Client: How can a binder grip a surface that mixes charged helical side chains, hydrophobic loop residues and a strand whose backbone offers hydrogen bonds? That is the problem with this site on a CAP domain-containing protein from Cyanobacteriota.

The target is: MVRFISFARFAAFWVGGAGLLAIASCQEVTSEVLPQLRPAEQPEQSASPSESQPPSPYAELEQAVHTQINQYRAEQGLPPLELNAEMSEIARQHSQAMADGQASFSHDGFEQRGQAIARKIPFRTVAENLAFNQGFADPVTQAVEGWIDSPGHHANIKGNFDLTGIGVVKNEQGEYYLTQLFVKRLLPF

My starting minibinder, 91 residues long, is: MTEREKELKELGKKLIKEYSEKNGVELISEEEFDRVFDEGPASPEEAQKILLAAFIAIMALKDEISEKDTEDAIDFFVEWYFKNGDIELRQ

Predicted complex (target, then binder):
């Protein structure tokens, strides 16, 4: 039984000018496990019949987040995260739900997002960073810098992970919602 | 557990055995599987071993079972893992 559901913590900042930045973080629940299995081969991960999704209109912004996060990790002496399309789709669905007002700006549903990932990518640890902003010329840099300046989000960016997924959505009010998911895979490959 | 859940647990166990025999490895013994699953894991590593063994075997042998059974079995072991695995959820 998961004994602890972390609550999102967020800070909203008034930034000189017209921008509003809000970021959210959560408490950690830790599992320290390495696989003890030695399979003769990795299982054939036959992707479900190729699910062709239309490209996100915000794919360039999602890539910009990825690039900035990996640039920061490299500056910190950490290996890069691999961007995973299935995790990005999951992250994007949450950003879309928040942008449409169907979900609050919160980690609500995080366990379900984790289970969705685990159906394709078994992991021991999953983390989530959320950001919201409006009125910035560079909403990606504002979000990433906000996460780095927040101890909880910063810990996730520097975490022992190997895969990430990023979803960015802008609504009609010009509000950007950003979700980044991180996992450490259970399988060494 | 419901009757469907019991079926899915037994399906996973069967596929683990078949995979192990076909590939000359032991993902997990039947005794360890039964103990950990029925009595609860003594550590996060025991839960992870159940999940990994089931995932490896189900995905490797999915063409031998229906697509629905594949999906249901994966869902079952993932849900079991979230309930029993003391997984780290960092928000």
């Amino acid at each position: 039984m998961v004994r602890f559901i972390s609550f999102a913590r967020f800070a909203a900042f008034w930034v000189g000018g017209a921008g509003l930045l809000a970021i959210a973080s959560c408490q950690e629940v830790t599992s320290e496990v390495l696989p003890q299995l030695r399979p003769a081969e990795q299982p054939e991960q036959s992707a479900s019949p190729s699910e062709s999704q239309p490209p996100s209109p915000y794919a360039e912004l999602e890539q910009a987040v990825h690039t900035q996060i990996n640039q920061y990790r490299a500056e910190q002496g950490l290996p890069p995260l691999e961007l995973n399309a299935e995790m990005s789709e999951i992250a994007r669905q949450h950003s879309q739900a928040m942008a449409d007002g169907q979900a609050s700006f919160s980690h609500d549903g995080f366990e379900q997002r984790g289970q969705a990932i685990a159906r394709k990518i078994p992991f021991r640890t999953v983390a989530e960073n959320l950001a919201f902003n409006q009125g910035f010329a560079d909403p990606v840099t504002q979000a990433v810098e906000g996460w780095i300046d927040s101890p909880g989000h910063h810990a996730n960016i520097k975490g022992n992970f190997d895969l990430t997924g990023i979803g960015v959505v802008k609504n009609e009010q010009g509000e950007y919602y950003l979700t980044q998911l991180f996992v450490k895979r259970l399988l060494p490959f | 557990m419901t009757e469907r859940e019991k079926e899915l647990k037994e399906l996973g166990k069967k596929l683990i055995k078949e995979y192990s025999e076909k590939n000359g490895v032991e993902l997990i013994s039947e005794e360890e599987f039964d103990r950990v699953f029925d009595e609860g894991p003594a550590s996060p590593e025991e839960a992870q071993k159940i999940l990994l063994a089931a995932f490896i075997a189900i995905m490797a042998l999915k063409d031998e079972i229906s697509e629905k059974d594949t999906e249901d079995a994966i869902d079952f072991f993932v849900e079991w893992y979230f309930k029993n695995g003391d997984i780290e959820l960092r928000q």

Consultant: It has to cover the nonpolar patches while leaving polar groups access to partners or water. At the start, binder helix 3 lies against target Pro122, Leu186 and Leu187, helix 4 meets the target helix carrying Arg119, and a short terminal strand pairs with target Val126 and Glu128. All structures and binding outcomes here are computed predictions, not measurements.

Client: What happens with Q48N+I87A?

Consultant: Binder Gln48, in helix 3, rests against target Val33, Arg124 and Leu186, while binder Ile87, in the loop before the strand, grazes target Phe123 and Arg124. The pair is predicted to impair binding severely. No reliable pose emerges, so contacts cannot explain the loss, and neither shortened side chain can be blamed alone.

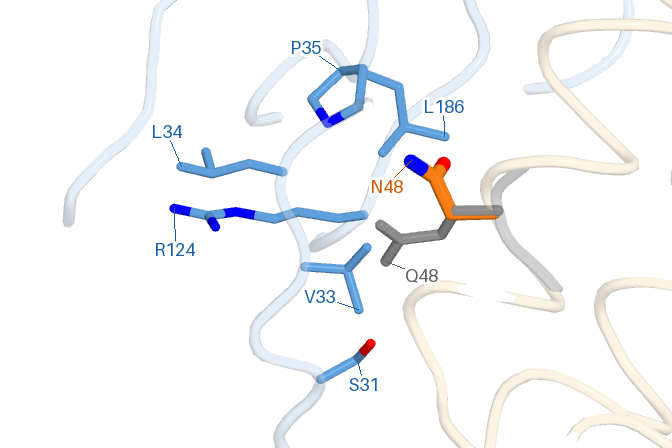
Q48N is laid onto the earlier pose near target Val33, Arg124 and Leu186, with the old side chain gray, the new one orange and target residues blue. Dashes in these pictures mark polar contacts in a single prediction; the discussion ignores those that don't recur across predictions.

Client: And I87E by itself?

Consultant: This puts a charge where binder Ile87 brushes target Phe123 and Arg124, and it is predicted to impair binding. The binder adopts a different pose, with no lasting target contact from Glu87. A carboxylate may be a poor substitute for hydrocarbon here, even with an arginine nearby.

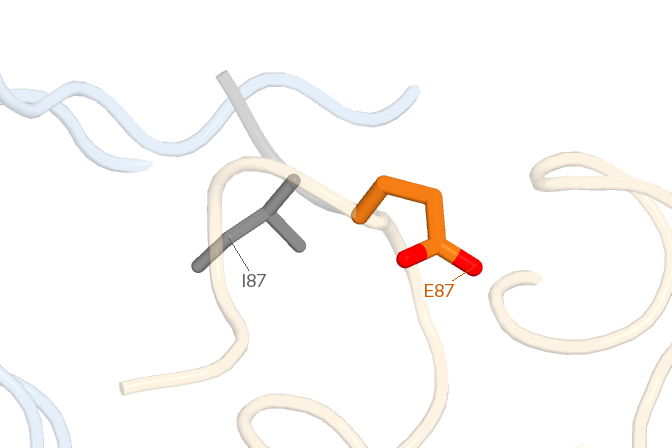
I87E is shown with the old binder laid onto the new pose and no target residue close enough to draw.

Client: What about I87V?

Consultant: Trimming one carbon from that same lightly touching isoleucine is predicted to improve binding. The pose shifts, yet binder Val87 still only skims target Phe123 and Arg124, so the contacts offer little explanation. Perhaps a compact, branched hydrophobe suits the loop. This design becomes the incumbent, the best so far and the base for the next step.

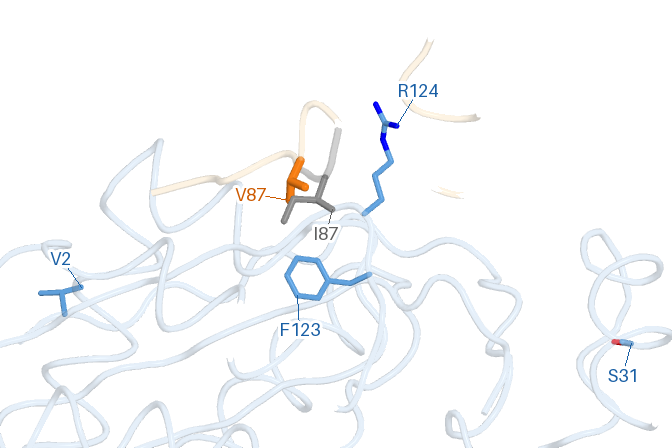
I87V is shown beside target Phe123 and Arg124.

Client: How does V78E fare?

Consultant: Binder Val78, in helix 4, nestles against target Gln115, Ala118 and Arg119. The mutation is predicted to impair binding greatly, and no dependable pose remains. Valine probably covers the nonpolar parts of those residues, where a glutamate would have to shed water at considerable cost.

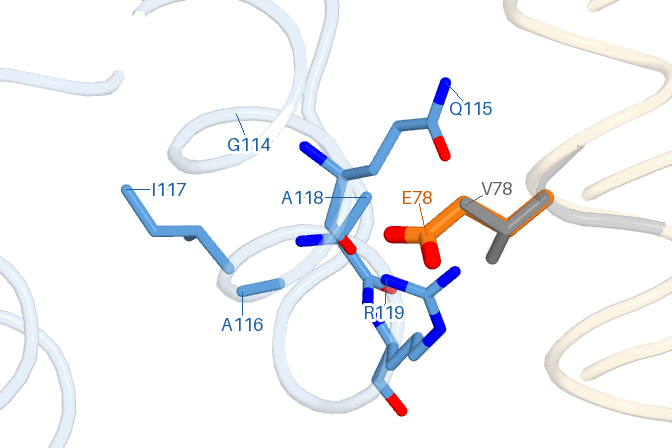
V78E is laid onto the earlier pose near target Gln115, Ala118 and Arg119.

Client: What does V78I+R90K do?

Consultant: Alongside that valine, it changes binder Arg90, a strand residue that lies on target Thr125 and Ala127, hydrogen-bonds to Asn156 and pairs its backbone with Val126 and Glu128. Together they are predicted to impair binding sharply. In a shifted pose, binder Ile78 loses target Arg119, while binder Lys90 keeps the pairing but loses target Asn156. Both mutations look conservative, and either could be responsible.

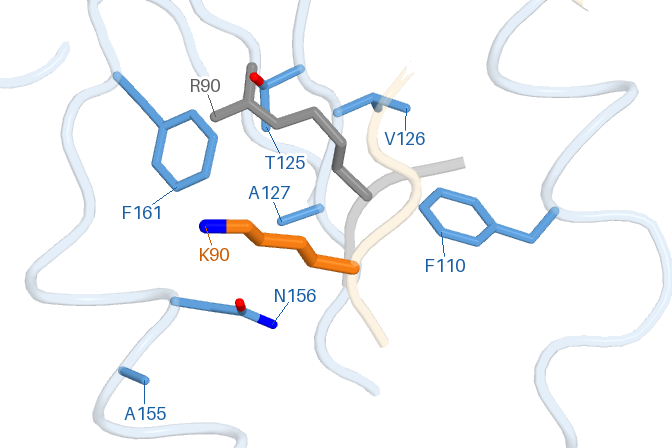
R90K is shown with target Thr125, Val126, Ala127 and Asn156.

Client: And L52F?

Consultant: Binder Leu52, in helix 3, meets target Leu186 and Leu187. Phenylalanine there is predicted to impair binding by a wide margin. The ring touches target Leu37 and Leu187 but leaves Leu186, and binder Glu88 loses a backbone hydrogen bond to target Arg124. The added bulk may shift the binder enough to strain the strand pairing.

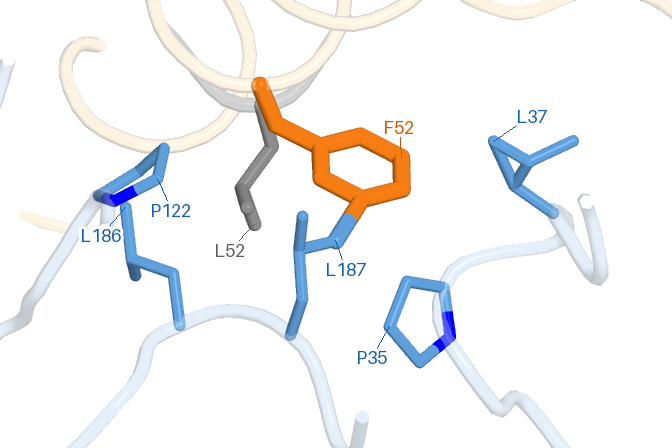
L52F is shown among target Leu37, Leu186 and Leu187.

Client: How does L52Y compare with the incumbent?

Consultant: It replaces the same contact with target Leu186 and Leu187, and is also predicted to impair binding heavily. Binder Tyr52 touches target Leu34, Pro35 and Leu187 and hydrogen-bonds to the Pro35 backbone. Again the pose moves, giving up the contact with target Leu186 and the backbone bond to Arg124. Both aromatics seem to fit less well than leucine, despite tyrosine's new hydrogen bond.

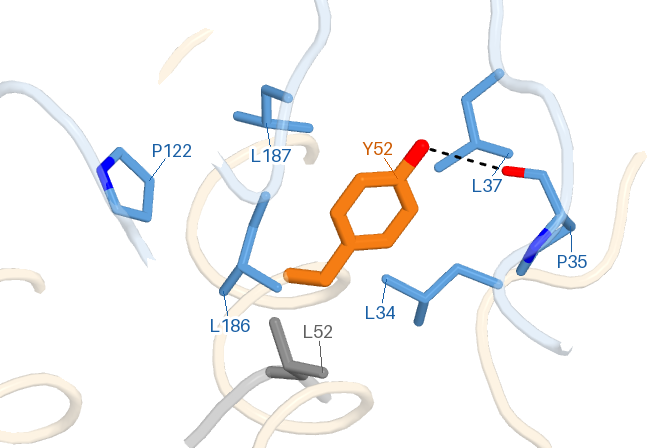
L52Y is shown with target Leu34, Pro35 and Leu187.

Client: What comes of V87A?

Consultant: Binder Val87 has only glancing contact with target Phe123 and Arg124. Even so, alanine is predicted to impair binding drastically. The pose changes, and Ala87 holds no steady contact with the target. Branching near the backbone, as in valine and isoleucine, favors extended conformations and may prepare the adjoining strand for pairing. Alanine and glutamate both lack it.

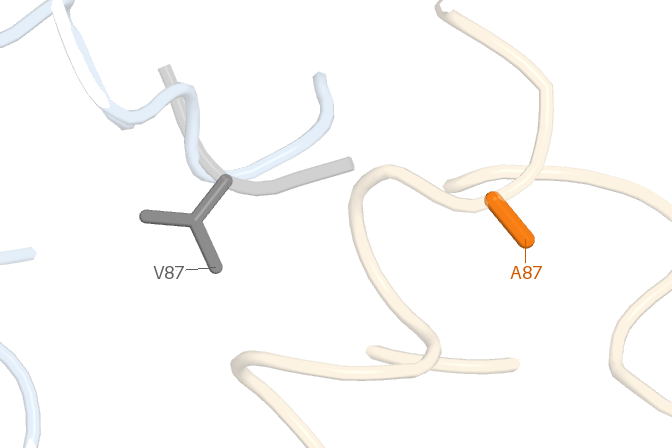
V87A is shown with the old binder laid onto the new pose and no target residue within drawing distance.

Client: What about I74Y+R90F?

Consultant: Binder Ile74, in helix 4, leans on target Arg119, and binder Arg90 touches target Thr125, Ala127 and Asn156. This step is predicted to impair binding. Binder Tyr74 keeps target Arg119 and hydrogen-bonds to the Ala118 backbone. Binder Phe90 stays paired, losing target Asn156 but reaching Gln27, Glu28 and Val29.

As the pose shifts, binder Leu89 gains target Val126, but binder Phe55, Phe82 and Glu88 lose their links to target Lys120, Ala118 and Arg124, respectively. Those losses may outweigh the gains, though neither ring is tested alone.

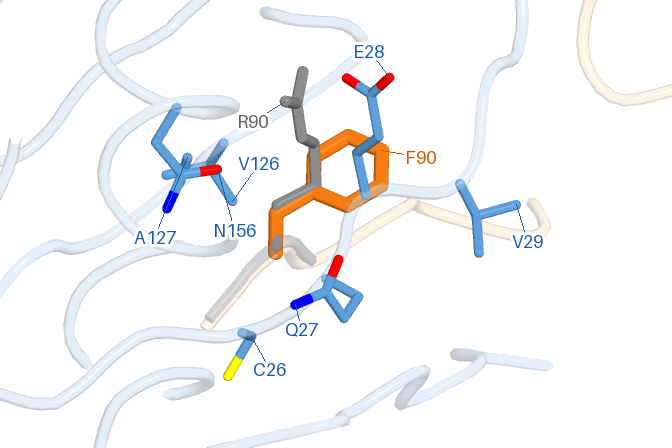
R90F is shown near target Gln27, Glu28, Val29 and Ala127, with the old binder laid onto the new pose.

Client: And I50L+R90I?

Consultant: Binder Ile50, in helix 3, has no persistent target contact, while binder Arg90 again starts against target Thr125, Ala127 and Asn156. The combination is predicted to improve binding, and both mutations join the incumbent. Binder Leu50 stays off the interface. Binder Ile90 retains the pairing and target Thr125 and Ala127, trading Asn156 for Ile5 and Phe7.

The shifted pose also brings binder Phe82, Lys83 and Asp86 to target Val2, Met1 and Arg3, respectively. A strand-favoring hydrophobe plausibly suits position 90, but I50L could contribute through the binder's own packing.

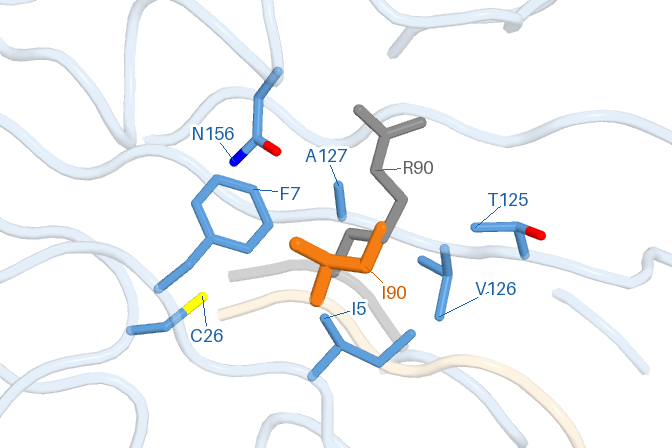
R90I is shown near target Ile5, Phe7, Thr125 and Ala127, with the old binder laid onto the new pose.

Client: How does V78N+N84F turn out?

Consultant: Both sit in binder helix 4, Val78 against target Gln115, Ala118 and Arg119, and Asn84 just reaching target Met1. The pair is predicted to impair binding strongly. Binder Asn78 hydrogen-bonds to the backbone of target Ala118 and Arg119 and touches Pro122, while binder Phe84 finds no stable partner.

Other contacts rearrange: binder Glu79 gains a salt bridge to target Arg119, for instance, but binder Leu52, Phe55 and Ile74 each lose packing. Polar bonds may not repay the lost hydrophobic fit, although N84F could share the blame.

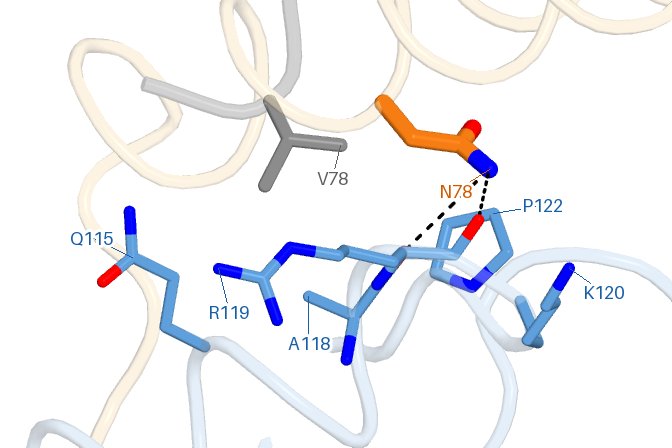
V78N is shown with target Ala118, Arg119 and Pro122.

Client: What is the effect of L89V?

Consultant: Binder Leu89, in the strand, contacts target Val2, Phe4, Phe110, Glu111 and Val126, and pairs its backbone with Arg3 and Ile5. Shortening it is predicted to impair binding severely. Binder Val89 keeps only target Phe110, and neighboring contacts with the target's N-terminus fall away as the pose shifts. Valine suits strands, but this position apparently needs leucine's reach.

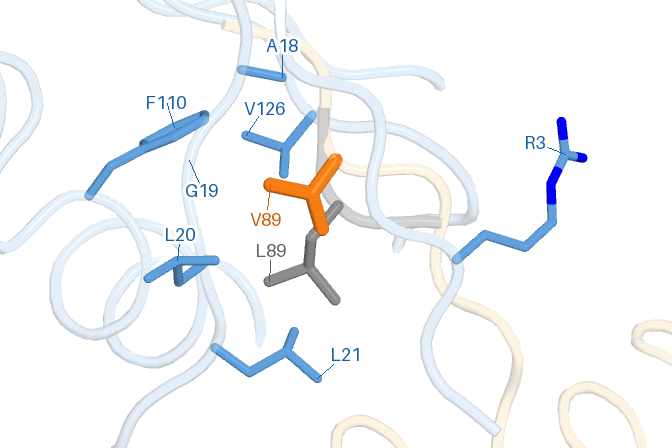
L89V is shown with target Arg3, Phe110 and Val126.

Client: And D86G?

Consultant: Binder Asp86, in the loop, lies against target Arg3 and shares a backbone hydrogen bond with Met1. Glycine is predicted to improve binding and is carried into the incumbent. Binder Gly86 merely brushes target Arg124, and contacts with the target's N-terminus are lost, but binder Val87 now settles onto target Phe123. Glycine's backbone freedom may let the loop sit closer.

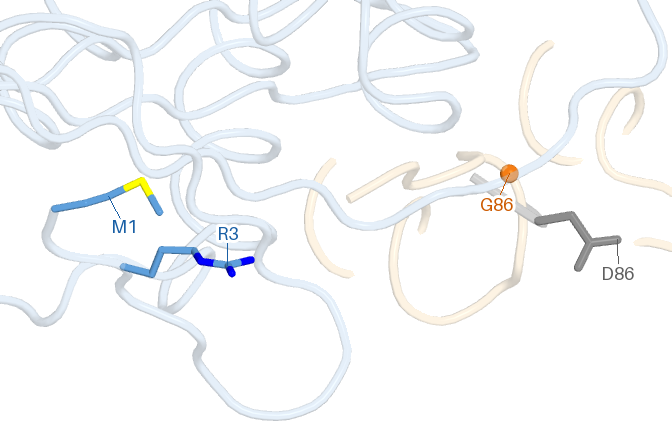
D86G is shown beside target Met1 and Arg3.

Client: What does E79D+Q91E bring?

Consultant: Binder Glu79, in helix 4, grazes target Gln115 and Arg119. The binder's terminal Gln91 touches target Cys26, His107 and Phe110, with backbone bonds to Cys26 and Gln27. Predicted binding is essentially unchanged, so the incumbent stays. Binder Asp79 skims only target Gln115, and binder Glu91 keeps only target His107 and Phe110. A new hydrogen bond from binder Glu88 to target Thr125 in the shifted pose may offset the losses.

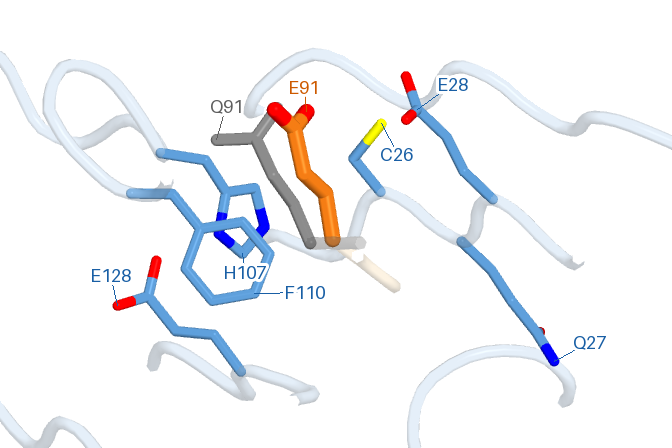
Q91E is shown with target Cys26, Gln27, His107 and Phe110.

Client: What about F55M?

Consultant: Binder Phe55, in helix 3, spans target Lys120 and Pro122. Methionine is predicted to impair binding. The pose shifts, and binder Met55 holds only target Pro122. A slender, flexible chain probably covers the lysine's hydrocarbon stem less well than a broad ring does.

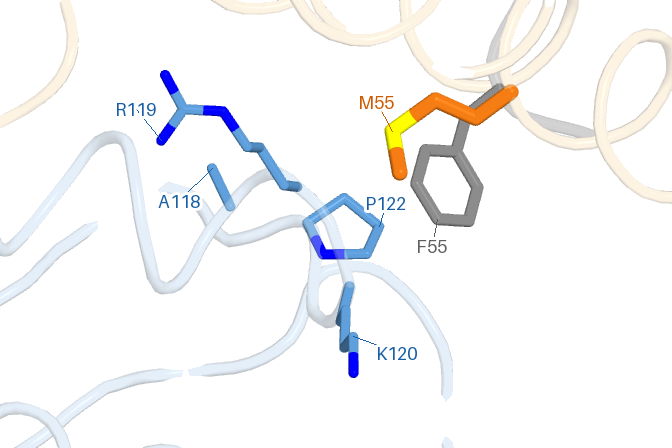
F55M is shown near target Lys120 and Pro122.

Client: Which design comes out best overall?

Consultant: The one carrying I50L+D86G+I87V+R90I, which together are predicted to improve binding greatly over the start, with a confidently modelled interface.

Its sequence is: MTEREKELKELGKKLIKEYSEKNGVELISEEEFDRVFDEGPASPEEAQKLLLAAFIAIMALKDEISEKDTEDAIDFFVEWYFKNGGVELIQ

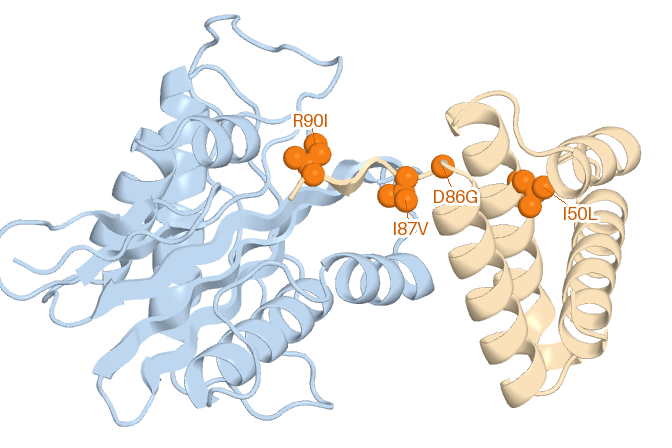
The whole final complex is shown with the target pale blue, the binder pale orange and side chains that differ from the start as orange spheres.

Client: So what does this target want from a binder?

Consultant: The predictions favor a binder strand paired with the backbone of target Arg124, Val126 and Glu128. On that strand, Leu89 reaches target Phe110, and isoleucine serves at 90, though its benefit appears only alongside I50L. In the preceding loop they favor flexible Gly86 and compact, branched Val87.

On the binder's helices they favor Leu52 against target Leu187, aromatic Phe55 across target Lys120 and Pro122, and small, nonpolar Val78 against target Ala118. The modelled interface also includes binder Asp75 salt-bridged to target Arg119, and binder Tyr81 and Phe82 at target Phe123, though no step tests those three.

The predictions argue against aromatics at binder position 52, methionine at 55, glutamate at 78, alanine or glutamate at 87, and valine at 89. Isoleucine and asparagine at 78 are suspect too, on paired evidence only. Overall they favor closely fitting hydrophobes around the paired strand over extra hydrogen bonds that disturb this fit.